# Edits to a minibinder against L-fucose mutarotase

The target was L-fucose mutarotase from Pseudomonadota.

Target sequence: MLKGIDPLLTPELLMHLSAMGHGEWVAVVDANFTADYLSQGKPVVRLPGHSLERVCKAVLSVFPLAADVAQPVAFMRVCNSPEGHATEAQQAVIDLAVAEGLHPSHVESVERFAFYDKIKSASLLVQTGEGTAYGNAMFCKGVILF

Starting binder: GRSLEEVREFLRRFLGRELSDEEVRQFLELGEASPKAFVYDVVSERAAVARLSREESEELRREVREEFRELRRRLSQ

The two are predicted to dock like this:
């Protein structure tokens, strides 16, 4: 436990988040996601029993979002959904991004096969206990200016 | 080809919709790379569209897994 650090940020999770460079992506995925396959041998940190929203809140408490990327937040679009559709879990992630100062247009709804390709390039996967379908999100690391 | 048409019929059965040739090819490639990821994707779409309960989704997952295993066996002959 560290002063001012969300307790969900375990030593392992903090180590991986800190080691990531500018422009690298972390993927936060639901309980049923095939993380071992899609990680491509990259680290998978597991946080069972926690929702997508709760884990994303913890990550964003220390993880700066890229300002030089048009859409530094992404989620997997529900197939055949109307434009602008987001699940309840996805909307919670959008709300967290807005609280970080982003506009909703800075959050990308990515077609599912393109999303799988995007996850394969991620530097870190965090598998949650999220039980709803499409409970996945990705974040692009920015810089901290002093 | 035979693989493309078998996968199309499988997807039509479980997703309840018509799919484009490109979408069917993408599913075929996914299933060849990872049968588990194929099953995950099919169940996720069906569960969201049909608003399945947790129990119904798990039941569907078992069925899709078994049926896809059978399909893969047939296609490998």
């Amino acid at each position: 436990m560290l002063k001012g650090i969300d307790p969900l940020l375990t030593p392992e999770l903090l180590m991986h988040l800190s080691a990531m460079g500018h422009g690298e992506w972390v993927a936060v995925v639901d309980a049923n996601f095939t993380a071992d396959y899609l990680s491509q041998g990259k680290p998978v940190v597991r946080l069972p029993g926690h929702s997508l929203e709760r884990v994303c809140k913890a990550v964003l408490s220390v993880f700066p979002l890229a300002a030089d990327v048009a859409q530094p937040v992404a989620f997997m679009r529900v197939c055949n959904s109307p434009e602008g559709h987001a699940t309840e879990a996805q909307q919670a992630v959008i709300d967290l991004a807005v609280a970080e100062g982003l506009h909703p247009s800075h959050v990308e709804s990515v077609e599912r096969f393109a999303f799988y390709d995007k996850i394969k390039s991620a530097s870190l996967l965090v598998q949650t206990g999220e039980g709803t379908a499409y409970g996945n999100a990705m974040f692009c690391k920015g810089v901290i200016l002093f | 080809g035979r693989s493309l048409e078998e996968v199309r019929e499988f997807l039509r059965r479980f997703l309840g919709r018509e799919l484009s040739d490109e979408e069917v090819r993408q599913f075929l490639e996914l299933g060849e790379a990872s049968p588990k990821a194929f099953v995950y994707d099919v169940v996720s779409e069906r569960a969201a569209v049909a608003r399945l309960s947790r129990e119904e989704s798990e039941e569907l997952r078992r069925e899709v897994r078994e049926e896809f295993r059978e399909l893969r066996r047939r296609l490998s002959q």

All structures and binding effects described here were computed, and none was measured.

## Aspartate in place of Glu45

Applied to the starting binder, aspartate in place of Glu45 was predicted to disfavor binding strongly. The glutamate, on helix 3, had rested against target Cys79 and formed a salt bridge with target Arg112. The mutant could not be placed reliably on the target. Aspartate holds the same charge closer to the backbone, where it may have suited the helix or its surroundings poorly. The starting design remained the running best.

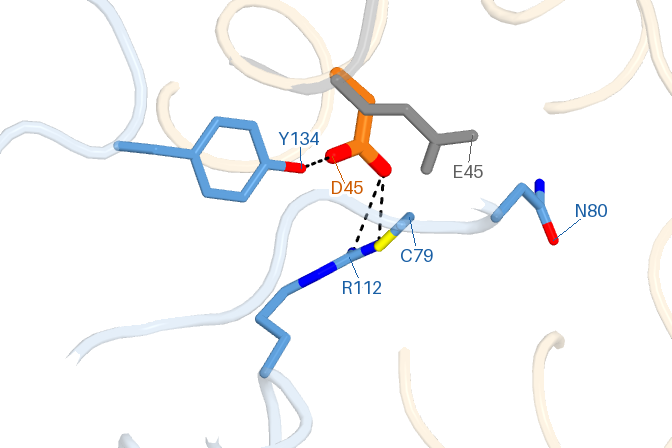
Aspartate (orange) in place of binder Glu45 (gray), with target Cys79, Asn80, Arg112 and Tyr134 in blue. The close-ups each come from a single predicted structure, whose polar contacts are dashed; the text counts only contacts that most of the models share.

## Alanine in place of Gln26

Following the introduction of alanine in place of Gln26, the complex showed essentially unchanged predicted binding. Both side chains touched target Phe113 from binder helix 2, which suggested that the glutamine's amide added little. The edit was not kept.

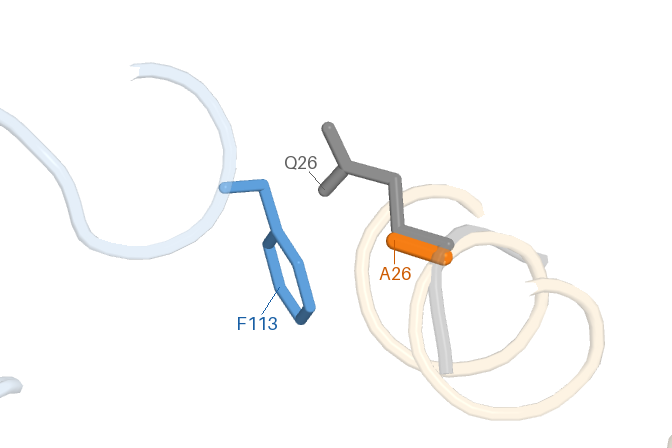
Alanine in place of binder Gln26, beside target Phe113.

## Arginine in place of Tyr40

In this mutant, arginine in place of Tyr40 rendered the modelled binder far less sticky toward the target. The tyrosine, on helix 3, had hydrogen-bonded to target Asp30 and Asn136 while lying against Asp30, Asn32 and Phe33. Arginine could in principle pair with the aspartate, yet no dependable complex emerged. A flexible, charged chain was probably a poor substitute for a rigid ring tipped with a hydroxyl, and tyrosine stayed.

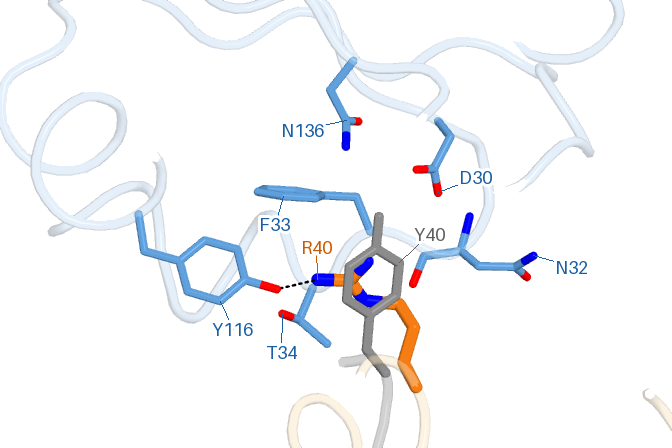
Arginine in place of binder Tyr40, among target Asp30, Asn32, Phe33 and Asn136.

## Valine in place of Gln26

Once valine was put in place of Gln26, the predicted interaction was severely undermined, and the edit was dropped. Glutamine had leaned on target Phe113, whereas the mutant's position on the target was uncertain. Since alanine had been tolerated, the likelier cause was valine's branching at the beta carbon, which can crowd a helical backbone.

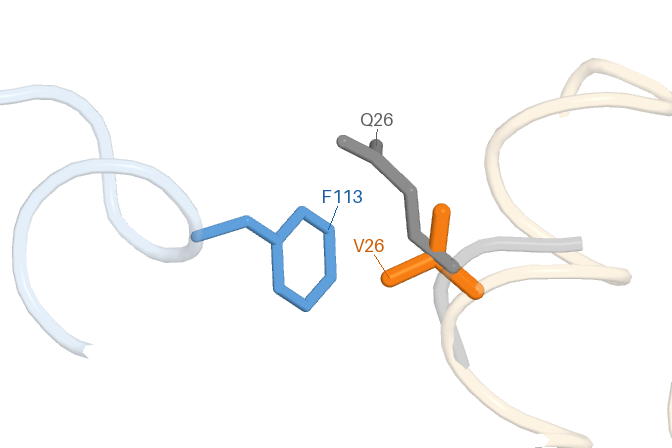
Valine in place of binder Gln26, beside target Phe113.

## Methionine in place of Arg17

The computed verdict on methionine in place of Arg17 was much worse binding. This binder loop residue had touched target Asn80 while sitting near the like charge of target Arg112. Removing a repulsion might have helped, but the mutant had no well-defined binding mode, and the contacts left the size of the loss unexplained. Arginine was retained.

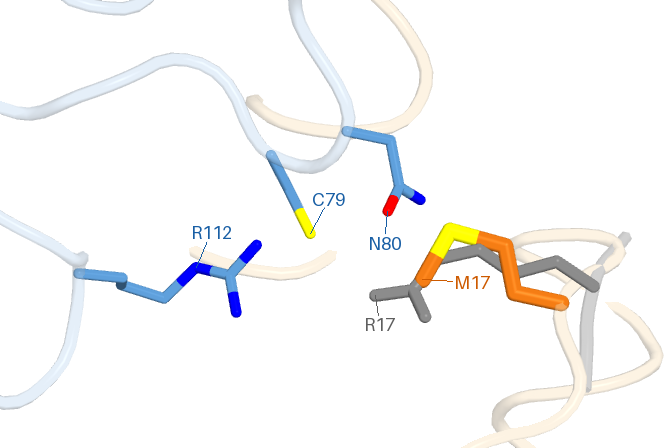
Methionine in place of binder Arg17, near target Cys79, Asn80 and Arg112.

## Tryptophan in place of Tyr40

Applied to the running best, tryptophan in place of Tyr40 disfavored predicted binding and was discarded. No trustworthy arrangement of the complex was found. Tryptophan is bulkier and lacks the hydroxyl, so it may have been unable to reproduce tyrosine's hydrogen bonds to target Asp30 and Asn136.

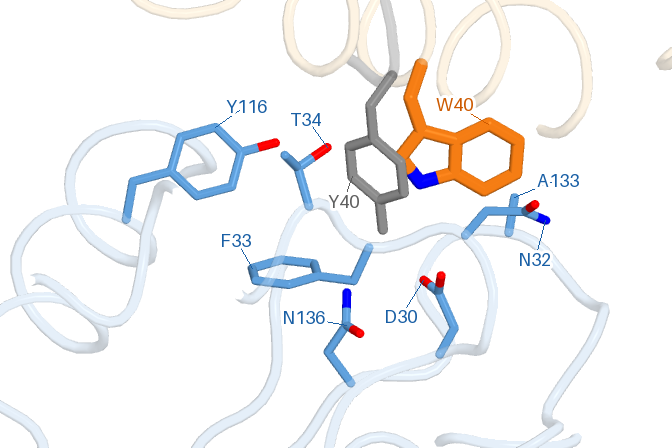
Tryptophan in place of binder Tyr40, among target Asp30, Asn32, Phe33 and Asn136.

## Tyrosine in place of Ala48

With tyrosine in place of Ala48, the complex showed improved predicted binding. From helix 3, alanine had reached only target Tyr134. Tyrosine kept that contact, extended to target Val78 and Thr87, and hydrogen-bonded to target His85. Its ring apparently covered surface that a methyl group had left vacant, while also offering a polar tip. This mutant became the running best.

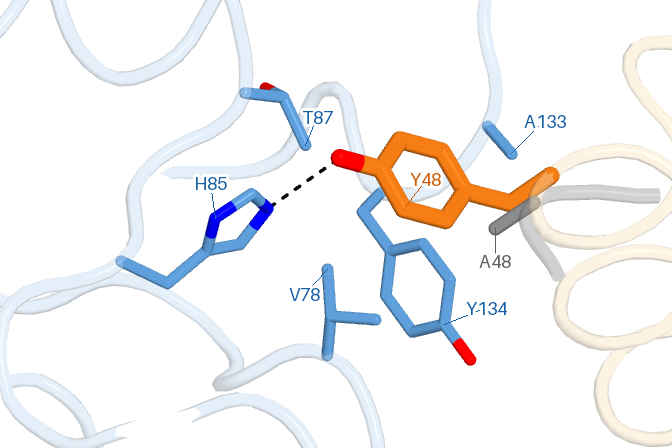
Tyrosine in place of binder Ala48, with target Val78, His85, Thr87 and Tyr134.

## Leucine in place of Ala37

Here, leucine in place of Ala37 rendered the binder far stickier toward the target in the prediction. The alanine, also on helix 3, had met target Thr34 and Tyr37. Leucine preserved those contacts and reached target Leu38 and Tyr116 as well, probably filling a largely hydrophobic hollow. It was carried forward alongside Tyr48.

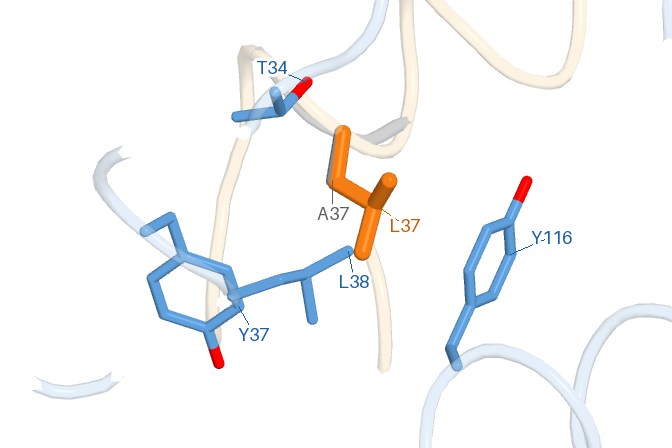
Leucine in place of binder Ala37, with target Thr34, Tyr37, Leu38 and Tyr116.

## Isoleucine in place of Leu37

Once isoleucine stood in place of Leu37, the modelled interaction was greatly weakened. Leucine's fit among target Thr34, Tyr37, Leu38 and Tyr116 gave way to a complex too uncertain to interpret. Because the two residues are isomers, shape was the likely cause: isoleucine branches next to the backbone, leucine one carbon farther out. Leucine stayed.

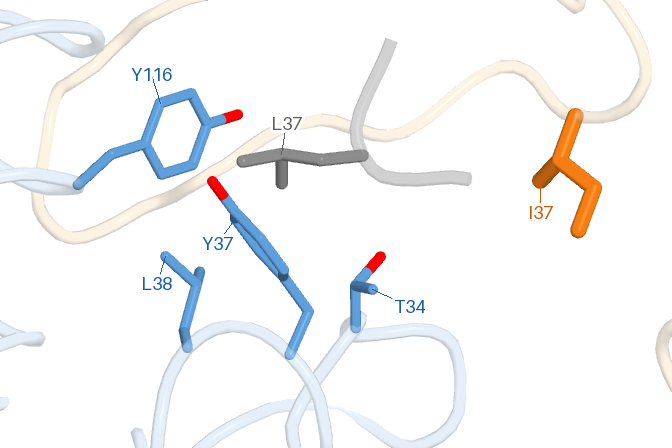
Isoleucine in place of binder Leu37, laid onto the earlier design's pose, with target Thr34, Tyr37, Leu38 and Tyr116.

## Valine in place of Gln26, alongside Leu37 and Tyr48

The verdict on valine in place of Gln26 was again much worse predicted binding, and the edit was rejected. This time valine could be seen touching target Phe113, as glutamine had. Binder Leu30 gained contact with Phe113, and target Thr34 exchanged binder Leu37 for Lys36 as a neighbor. These shifts suggested that a branched residue in helix 2 altered how the binder was seated.

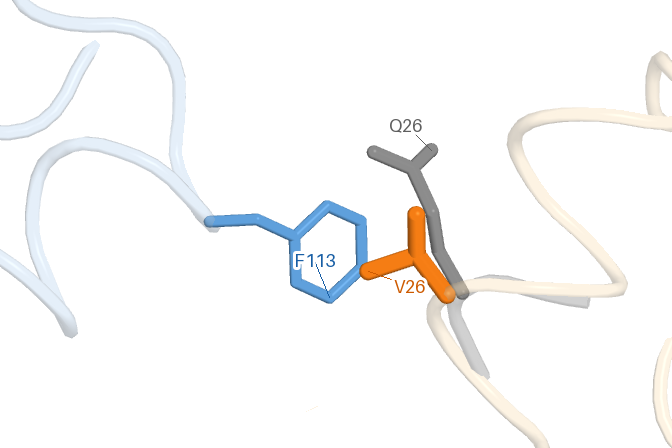
Valine in place of binder Gln26, next to target Phe113.

## Histidine in place of Tyr40

Applied to the running best, histidine in place of Tyr40 was computed to disfavor binding. The smaller ring still lay against target Asn32 and Phe33 and made a hydrogen bond to the Asn32 backbone. However, it lost the bonds to target Asp30 and Asn136, along with a contact that tyrosine by then made with target Tyr116. The new bond seemed inadequate compensation, and tyrosine was kept.

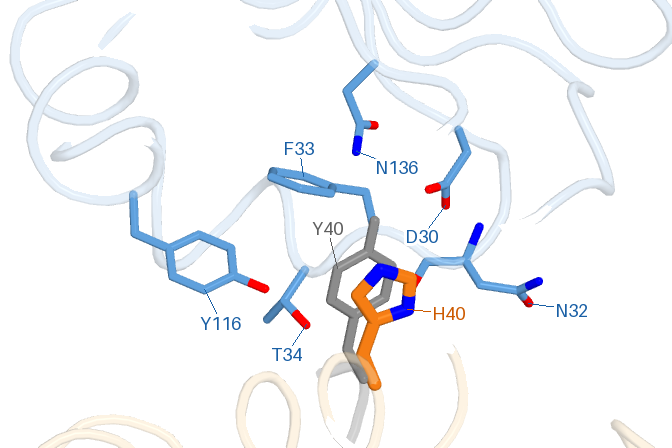
Histidine in place of binder Tyr40, with target Asp30, Asn32, Phe33, Tyr116 and Asn136.

## Methionine in place of Ser44

Following the introduction of methionine in place of Ser44, the complex showed better modelled binding. Serine, on helix 3, had only grazed target Ala133 and Tyr134. Methionine settled against both and reached target Met76, its pliable nonpolar chain plausibly conforming to this hydrophobic patch. Elsewhere, binder Tyr48 gained contact with target Ala133, and binder Phe27 parted from target Arg112. The mutant became the running best.

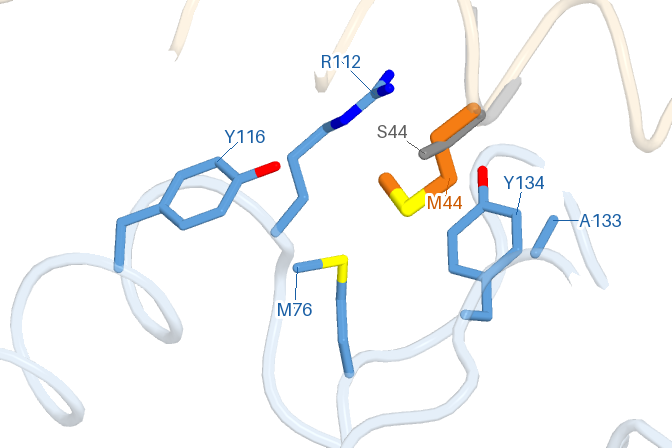
Methionine in place of binder Ser44, with target Met76, Ala133 and Tyr134.

## Tyrosine in place of Gln26

In this mutant, tyrosine in place of Gln26 was predicted to make the binder less sticky. Tyrosine maintained the contact with target Phe113 and added a hydrogen bond to its backbone, while binder Asp41 gained packing against target Arg112. These added contacts did not explain the decline. The edit was set aside.

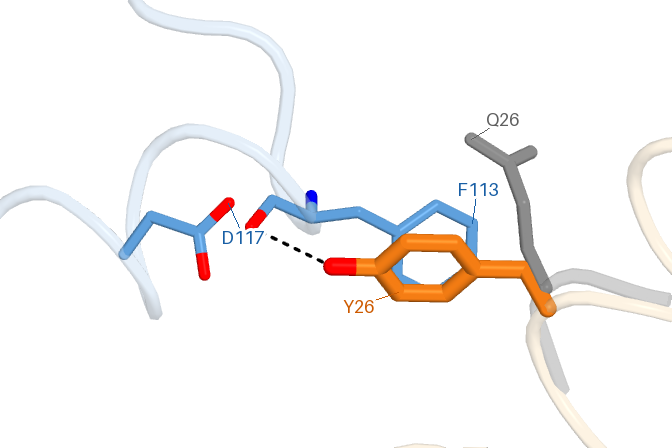
Tyrosine in place of binder Gln26, with target Phe113 and Asp117.

## Tyrosine in place of Asp41

Once tyrosine was put in place of Asp41, the computed interaction was sharply undermined. The aspartate, on helix 3, had formed a salt bridge with target Arg112 and a hydrogen bond with target Tyr116. Tyrosine traded these for contacts with target Met76, Arg112 and Phe113 and a bond to the Arg112 backbone. Among other shifts, binder Leu37 lost target Thr34 and binder Tyr40 lost target Tyr116. The ring probably both removed useful polar pairing and disturbed its neighbors, so aspartate stayed.

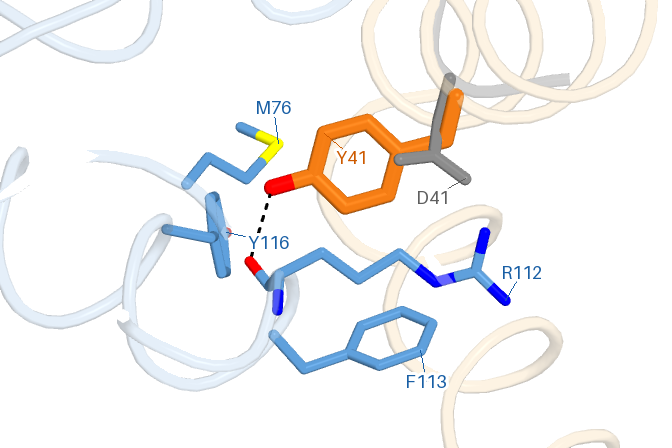
Tyrosine in place of binder Asp41, with target Met76, Arg112, Phe113 and Tyr116.

## Glutamine in place of Asp41

The predicted verdict on glutamine in place of Asp41 was worsened binding, and the edit was not adopted. Glutamine still hydrogen-bonded to target Tyr116 and touched target Arg112, and binder Glu45 regained contact with target Cys79. The salt bridge from position 41 was gone, however, which pointed to the value of a negative charge there.

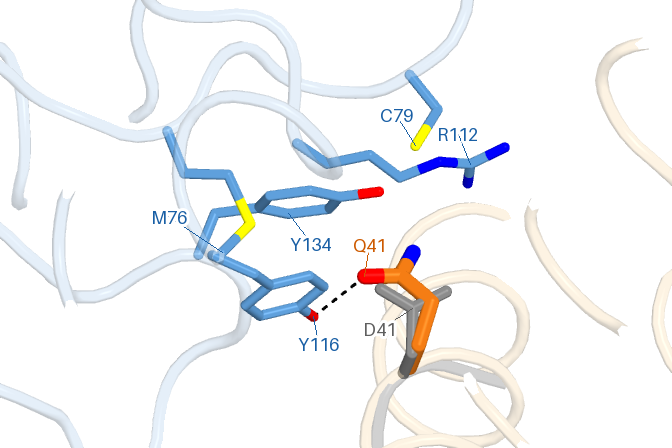
Glutamine in place of binder Asp41, with target Cys79, Arg112 and Tyr116.

## Valine in place of Glu45

Applied to the running best, valine in place of Glu45 was about neutral for predicted binding. Valine gave up the salt bridge to target Arg112 but lay against that residue and target Cys79. Binder Asp41 and Met44 also gained packing against Arg112, and binder Arg17 no longer sat near its charge. These changes may have offset the lost bridge, so aspartate's earlier result at position 45 probably involved more than shorter reach. Glutamate was retained.

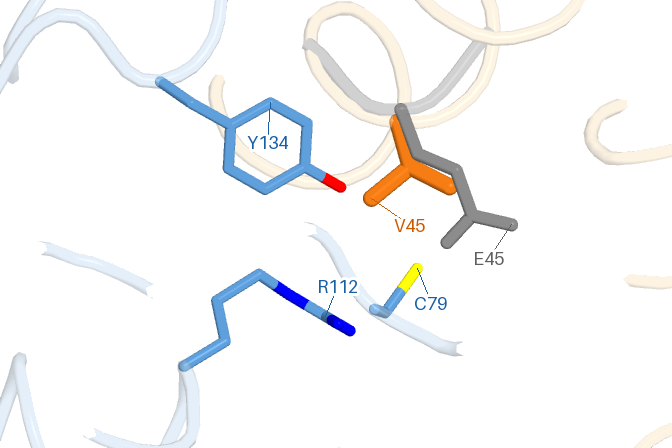
Valine in place of binder Glu45, with target Cys79, Arg112 and Tyr134.

## Tyrosine in place of Met44

With tyrosine in place of Met44, the complex showed impaired predicted binding. Tyrosine hydrogen-bonded to target Asn32 and the Gly131 backbone and touched Thr132 and Ala133, but it abandoned Met76 and Tyr134. Binder Tyr40 also lost contact with target Tyr116. Covering the hydrophobic patch appeared to be worth more than the new hydrogen bonds, and methionine remained.

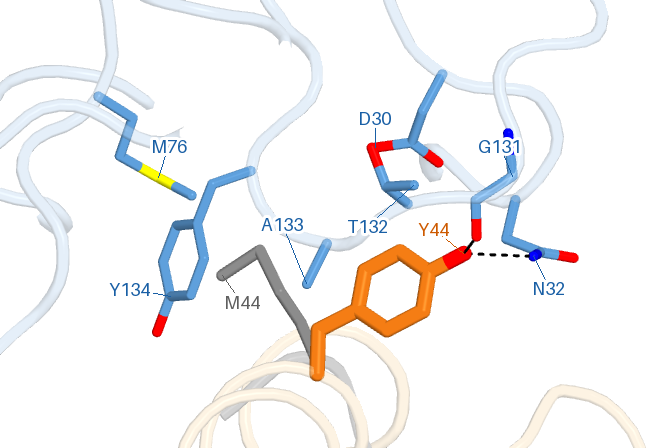
Tyrosine in place of binder Met44, with target Asn32, Met76, Gly131, Thr132, Ala133 and Tyr134.

## Tyrosine in place of Lys36

Here, tyrosine in place of Lys36 rendered the modelled binder less sticky toward the target. From helix 3, either side chain merely brushed target Thr34, so the contacts offered no explanation. Lysine was kept.

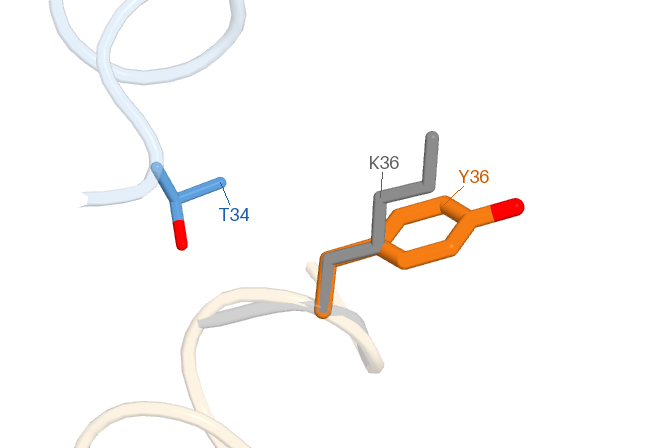
Tyrosine in place of binder Lys36, near target Thr34.

## Isoleucine in place of Leu37, alongside Met44 and Tyr48

Once isoleucine was again put in place of Leu37, the predicted interaction was weakened, although less drastically than before. Isoleucine met target Thr34, Tyr37 and Tyr116 and added Phe33, but it lost Leu38. New contacts from binder Glu23 to target Phe113 and binder Lys36 to target Thr34 did not make up the difference. Leucine's shape again seemed the better match, and the running best stood.

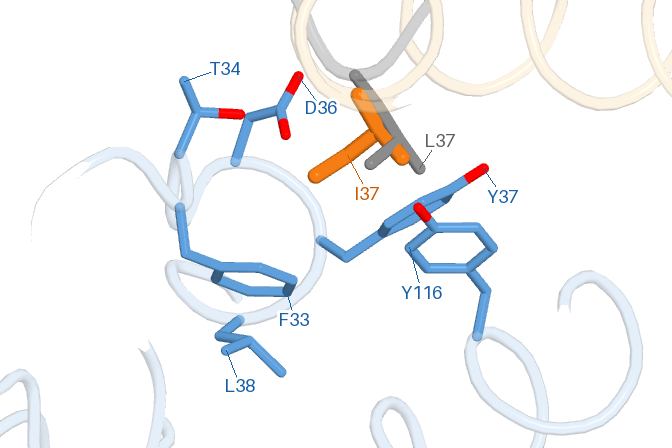
Isoleucine in place of binder Leu37, with target Phe33, Thr34, Tyr37, Leu38 and Tyr116.

## The resulting design

The best design overall carried leucine in place of Ala37, methionine in place of Ser44 and tyrosine in place of Ala48. It was predicted to bind far better than the starting binder, and its interface was modelled with confidence.

Final binder: GRSLEEVREFLRRFLGRELSDEEVRQFLELGEASPKLFVYDVVMERAYVARLSREESEELRREVREEFRELRRRLSQ

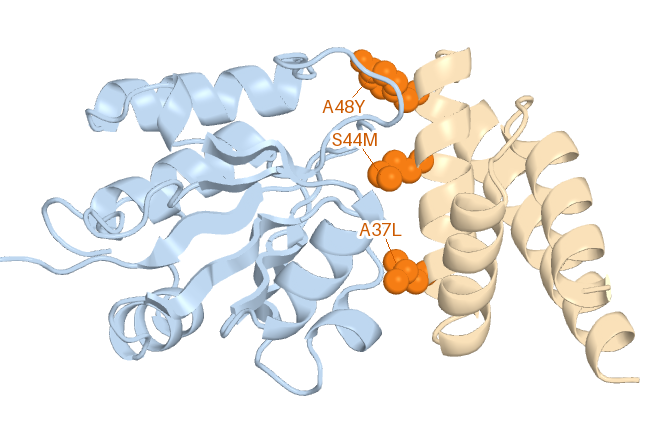
The whole final complex, with the target in pale blue, the binder in pale orange and the side chains that differ from the start as orange spheres.

## What the target wanted from a binder

The predictions favored an interface carried by one face of binder helix 3, where every gain came from enlarging a small residue. They preferred leucine at 37 for the hollow by target Tyr37, Leu38 and Tyr116, flexible methionine at 44 for target Met76, Ala133 and Tyr134, and tyrosine at 48 to reach target Val78, His85 and Thr87. Among these sat the polar anchors: tyrosine at 40, bonded to target Asp30 and Asn136, and aspartate at 41, paired with target Arg112 and Tyr116.

Elsewhere in the binder, the predictions accepted glutamine or alanine at 26 and glutamate or valine at 45, and favored leaving Arg17 and Lys36 alone. They argued against beta-branched residues at 26 and 37, aspartate at 45, replacing Tyr40 and neutralizing Asp41. Tyrosine at 26, 41 or 44 made new hydrogen bonds yet lowered predicted binding, so a new contact was not in itself a sign of a better design.